Interviewer: The target is a GNAT family acetyltransferase from Bifidobacterium cuniculi, possibly just one domain of it.

Target sequence: MGRMSEDITYRALESADYPTIEQLLCDEWGNPAQGHDLAMKLAEIDLEDCLARTTCAQVAVADGKVVGVVLGGIHADLDHDKAERHHGASLKLRMSLDLNPGGHEAYEQLKRNEKADRELLEQAKAEGHAYDAEVVLLLVDASVRGQGIGQHLFDWLLDQFKEAGVQHYFLHTDSRCQYRFYDKQGLARRAVLDVEPHTPREDAEMHAEQDRLDDHLHAMIYDNETSPANEGVNPLGRD

Starting nanobody: DVQLVESGGGLVQPGGSLRLSCAASESIFSGNLMAWYRQGPGEQRELVAVIDTGGITVYADSVKGRFTISRDNAKNMVYLLMSNLRPEDTAVYYCNRFFGGPWGQGTQVTVSS

Numbering runs sequentially along each chain, without an antibody scheme. How does the design sit?

Designer: It lies against a helical patch. The binder's Leu33 in CDR1, Leu47 in the framework, and Val50, Ile56 and Val58 in CDR2 cover the area around the target's Leu91 and Met95. In CDR3, Phe98 and Phe99 flank the target's Tyr107. The binder's Arg97 forms a salt bridge with Glu108, and its Asn32 hydrogen-bonds to Lys111. All structures and binding changes here are computed predictions, not observations.

Interviewer: The first round is F99W. The binder's Phe99 rests against the target's Leu97, Asp98, Gly103, His104 and Tyr107. What does a larger ring do?

Designer: It ranks about level with the start, which remains the baseline, our best design so far. Tryptophan reaches the same residues, while neighbouring Phe98 loses the target's Arg94. The extra surface seems to add little.

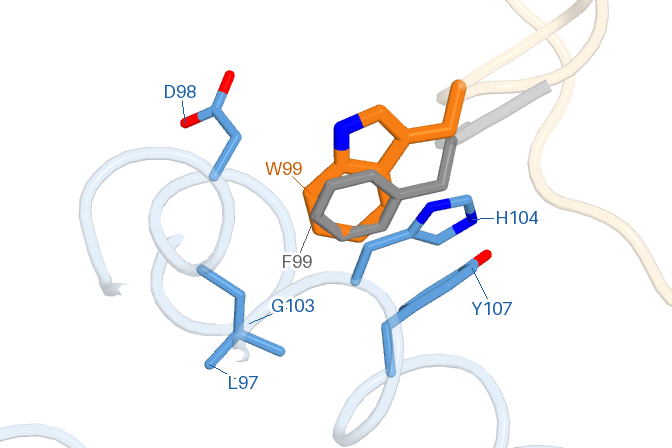
F99W beside the target's Leu97, His104 and Tyr107, with the old side chain gray, the new one orange and target residues blue. Here and below, any dashes link polar atoms that lie close in one sampled model; a bond that most other predictions lack is treated as absent in the text.

Interviewer: What about F98S? That phenylalanine lies on the target's Arg94, Met95 and Tyr107.

Designer: The variant ranks lower, with no reliable pose. Serine is small and polar, so it probably leaves bare the hydrophobic surface the ring covered.

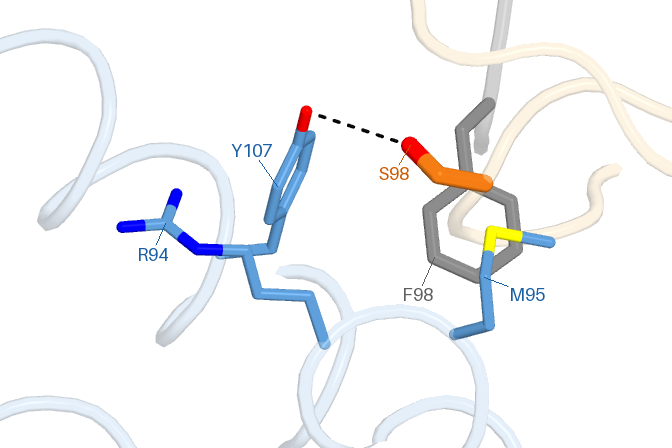
F98S with the target's Arg94, Met95 and Tyr107.

Interviewer: F99M puts a flexible chain in place of the ring by the target's His104 and Tyr107.

Designer: The prediction is essentially unchanged, and the baseline stays. Methionine keeps the same neighbours and adds a backbone hydrogen bond to His104. Apparently this position doesn't require an aromatic ring.

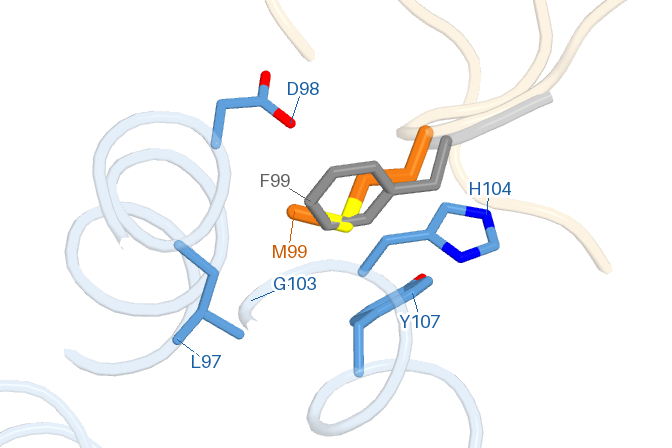
F99M among the target's Leu97, Asp98, His104 and Tyr107.

Interviewer: Next is V50W+T57Y+F98Q. Val50 touches the target's Leu91 and Met95, Thr57 grazes Leu91, and Phe98 covers Arg94, Met95 and Tyr107.

Designer: This comes out behind, and its placement is uncertain. Tryptophan may crowd the interface, or glutamine may be too polar, but their effects can't be separated.

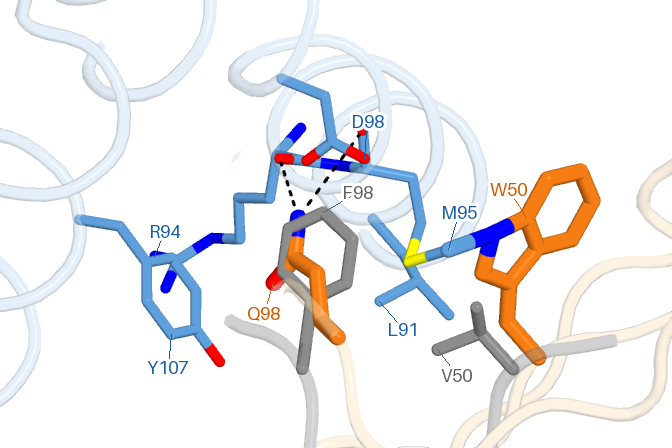
F98Q and V50W near the target's Leu91, Met95 and Tyr107.

Interviewer: And T53P+F98L+F99L? Thr53 in CDR2 has no lasting target contact, while both phenylalanines meet the target's Tyr107.

Designer: It ties with the baseline, so we keep the start. Pro53 makes no lasting contact either. Leu98 preserves the old packing, and Leu99 loses the target's Gly103 but gains a backbone hydrogen bond to His104. Leucine seems an adequate hydrophobic substitute at both positions.

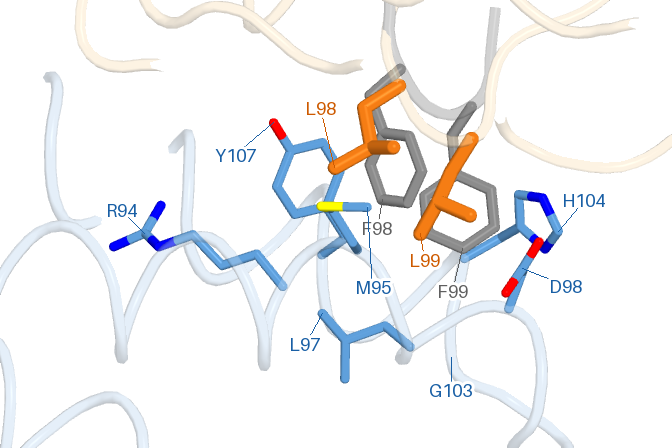
F98L and F99L around the target's Met95, His104 and Tyr107.

Interviewer: V58E introduces a charge in CDR2, where valine touches the target's Leu91, Lys92 and Met95.

Designer: It ranks far higher and becomes the baseline. Glu58 still lies against Leu91 and Lys92 but leaves Met95. A negative charge near the lysine could help, though no salt bridge appears, so the contacts don't explain a gain this large.

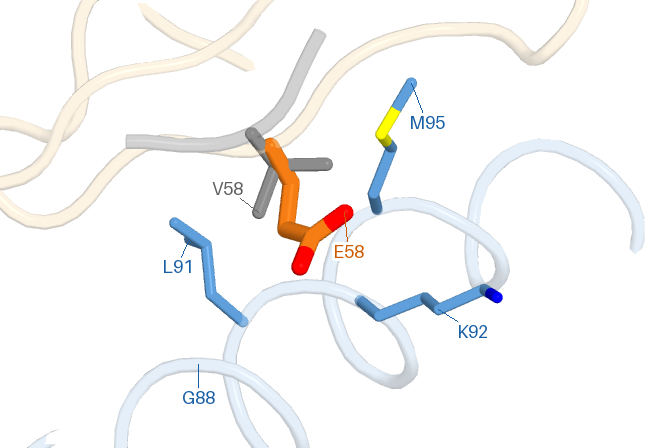
V58E beside the target's Leu91, Lys92 and Met95.

Interviewer: On that baseline comes V50L+R97K+F99Y. Val50 touches the target's Leu91 and Met95, Arg97 pairs with Glu108 near the like-charged Lys111, and Phe99 sits by His104.

Designer: The combination ranks lower. Leu50 keeps its partners and Tyr99 hydrogen-bonds to the target's Asp98, but Lys97 holds no consistent contact. The binder's Asn32 also loses Lys111, and its Ile56 loses Leu91. Those losses may outweigh the new bonds.

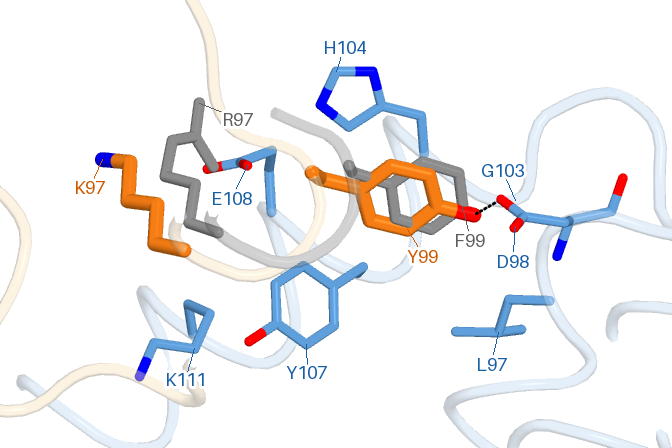
F99Y and R97K near the target's Asp98, Glu108 and Lys111.

Interviewer: R97Y+F98Y+F99M changes the arginine paired with the target's Glu108 and both rings around Tyr107.

Designer: It falls far behind in the prediction, with no dependable pose. Methionine was tolerated in the starting design, which casts suspicion on the tyrosines, though neither is isolated.

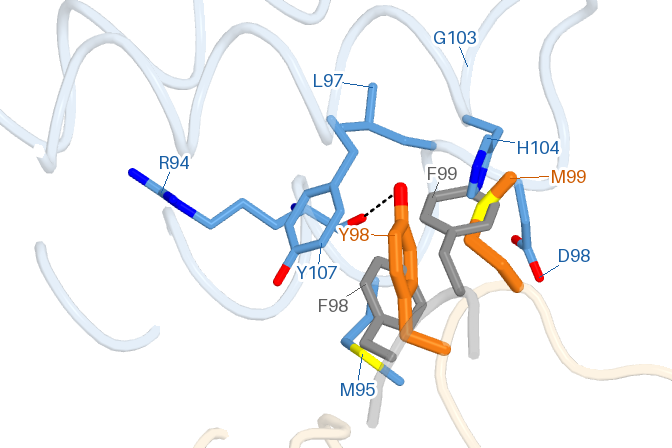
F98Y and F99M with the target's Arg94, Met95 and Tyr107.

Interviewer: What about F99S alone, at the ring spanning the target's Leu97, His104 and Tyr107?

Designer: That ranks much lower, and no convincing complex emerges. Serine probably lacks the nonpolar bulk that phenylalanine, tryptophan, methionine and leucine all supply.

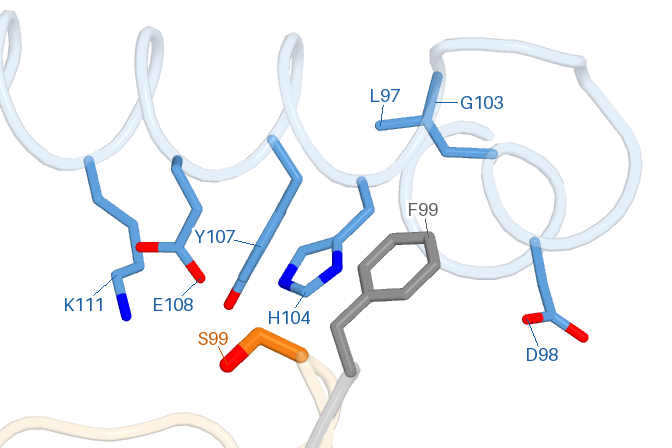
F99S laid onto the earlier design's pose, near the target's Leu97, His104 and Tyr107.

Interviewer: F99Y by itself adds just a hydroxyl to that ring, next to the target's Asp98 and His104.

Designer: It also comes out far behind, without a trustworthy pose. Since tryptophan was tolerated, size alone is an unlikely cause. The hydroxyl may be awkward to accommodate, even though it was part of a hydrogen-bonding tyrosine in the earlier combination.

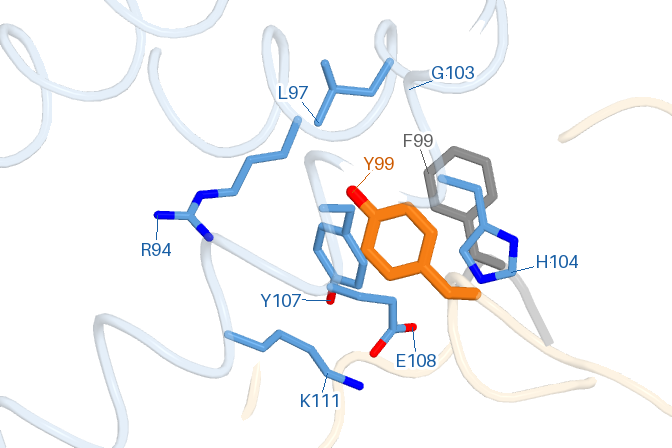
F99Y laid onto the earlier design's pose, near the target's Leu97, His104 and Tyr107.

Interviewer: V50M+I56F+Y59W enlarges CDR2 side chains. Val50 meets the target's Leu91 and Met95, Ile56 now meets His87 and Leu91, and Tyr59 brushes Met95.

Designer: The baseline stays ahead, as this ranks lower. Met50 and Trp59 keep the old contacts, while Phe56 trades Leu91 for Glu84. That lost hydrophobic contact might contribute, but no single swap can be blamed.

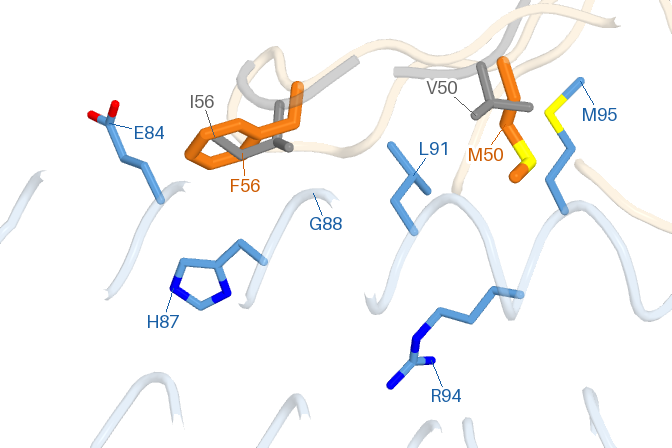
I56F and V50M by the target's Glu84, His87, Leu91 and Met95.

Interviewer: Then L33N, in CDR1, where leucine nestles against the target's Leu91 and Tyr107.

Designer: It ranks far lower. Asparagine only skims those residues, so it seems to give up hydrophobic packing without gaining a polar partner.

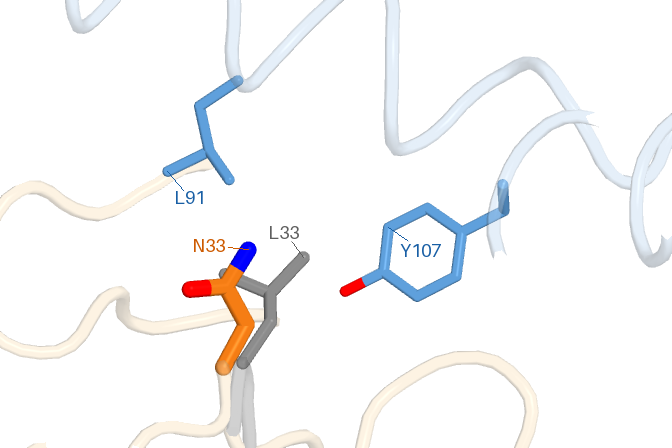
L33N with the target's Leu91 and Tyr107.

Interviewer: Now L33N+E58A+F99L. Leu33 has those same partners, Glu58 touches the target's Leu91 and Lys92, and Phe99 spans Leu97 to Tyr107.

Designer: This comes out far ahead and is the new baseline. Asn33 now hydrogen-bonds to Tyr107, Ala58 keeps Leu91 and Lys92, and Leu99 touches Asp98, His104 and Tyr107. The target's Lys92 gains a hydrogen bond from the backbone of the binder's Tyr59 and a salt bridge with framework Asp61. Meanwhile the binder's Ile56 loses Leu91, and Arg97 loses its salt bridge.

Smaller side chains may let the binder settle differently. The credit belongs to the set, and it shows how strongly L33N depends on its surroundings.

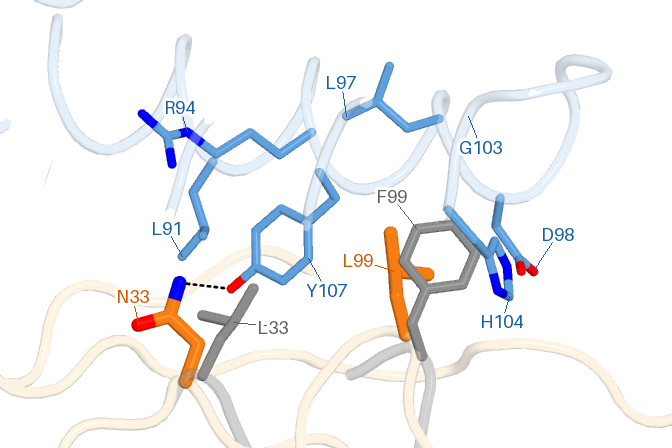
F99L and L33N around the target's Leu91, His104 and Tyr107.

Interviewer: From there, I51K+A58Y+L99Y. Ile51 in CDR2 has no persistent target contact, Ala58 sits by the target's Leu91 and Lys92, and Leu99 by Asp98, His104 and Tyr107.

Designer: It ranks much lower, and the pose is unresolved. Tyr99 fared badly alone, so it is a suspect. A ring at 58 or a charge at 51 could also interfere.

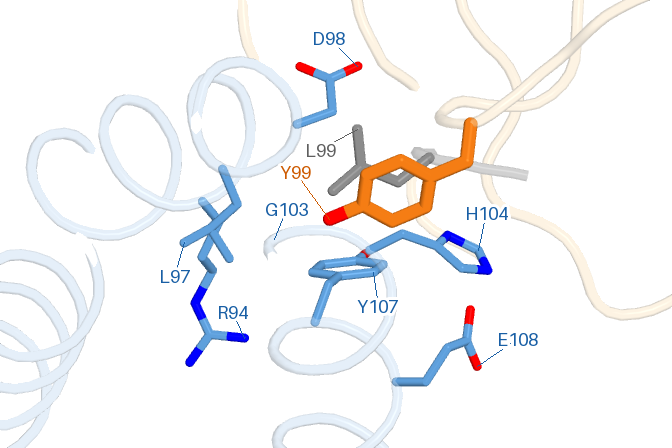
L99Y near the target's Asp98, His104 and Tyr107.

Interviewer: How about I56F+T57V+F98T? Ile56 touches the target's Glu84 and His87, Thr57 skims Gly88 and Leu91, and Phe98 covers Arg94, Met95 and Tyr107.

Designer: The prediction puts it far behind. The binder shifts: Phe56 meets Glu84, Gly88 and Leu91, Val57 loses touch, and Thr98 gives up Arg94. The binder's Asn33 swaps its Tyr107 hydrogen bond for packing on Met95, and Ala58 leaves Leu91. Framework Tyr37 reaches the target's Met95 backbone and the target's own Leu99. These new contacts apparently fail to replace the old fit.

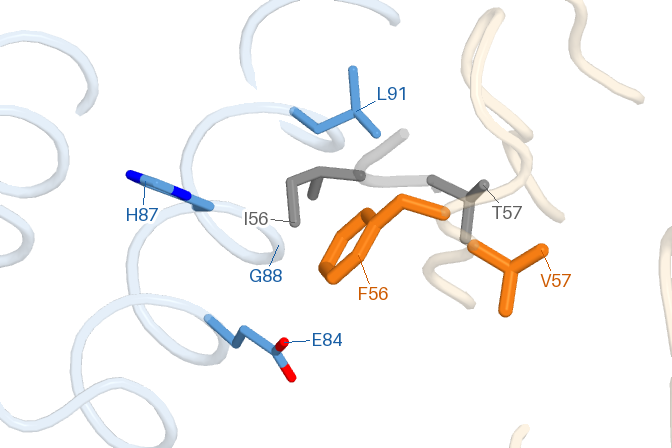
I56F and T57V by the target's Glu84, His87, Gly88 and Leu91.

Interviewer: And I51M+I56V+F98I? Ile51 has no regular partner, Ile56 lies on the target's Glu84 and His87, and Phe98 on Arg94, Met95 and Tyr107.

Designer: It ranks far lower, with no secure placement. Isoleucine branches close to the backbone and may fit worse at 98 than leucine did, but the other swaps could be responsible.

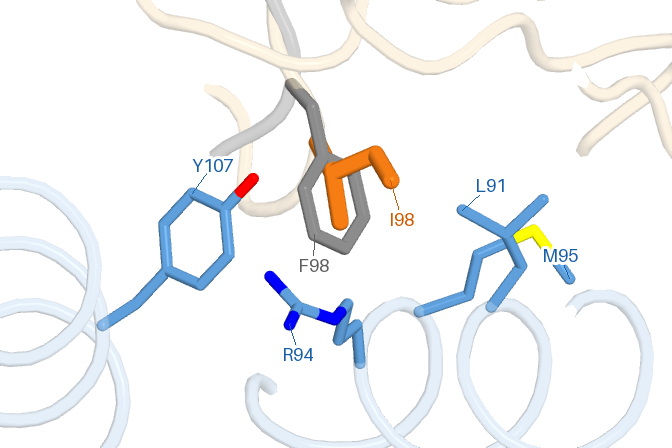
F98I with the target's Leu91, Arg94, Met95 and Tyr107.

Interviewer: Which design is best overall?

Designer: The one carrying L33N+V58A+F99L relative to the start. It ranks far higher, and its interface is predicted with confidence.

Final sequence: DVQLVESGGGLVQPGGSLRLSCAASESIFSGNNMAWYRQGPGEQRELVAVIDTGGITAYADSVKGRFTISRDNAKNMVYLLMSNLRPEDTAVYYCNRFLGGPWGQGTQVTVSS

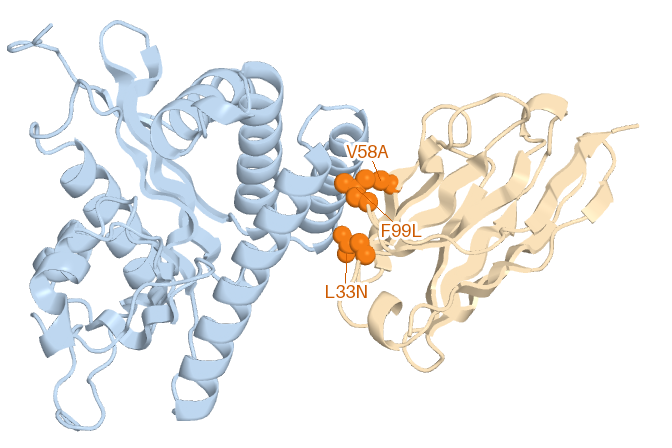
The final complex, with the target pale blue, the binder pale orange and side chains that differ from the start as orange spheres.

Interviewer: So what does this target want from a binder?

Designer: The predictions favor hydrophobic cover over its Leu91, Met95 and Tyr107, with polar contacts alongside. The binder's Leu47 and Val50 cover Met95, and Ile56 rests on Glu84 and His87. Position 98 suits phenylalanine, or perhaps leucine. Position 99 needs a sizeable nonpolar side chain, which is leucine in the best design.

At 58, glutamate beats valine, and alanine serves in the final combination, where the Tyr59 backbone and Asp61 engage the target's Lys92. Asparagine at 33 can bond to Tyr107, but is favored only together with Ala58 and Leu99.

The predictions argue against serine at 98 or 99 and tyrosine at 99. Larger residues at 50 or 56 and replacements for Arg97 also come out behind, though only in combinations, so that warning is less certain.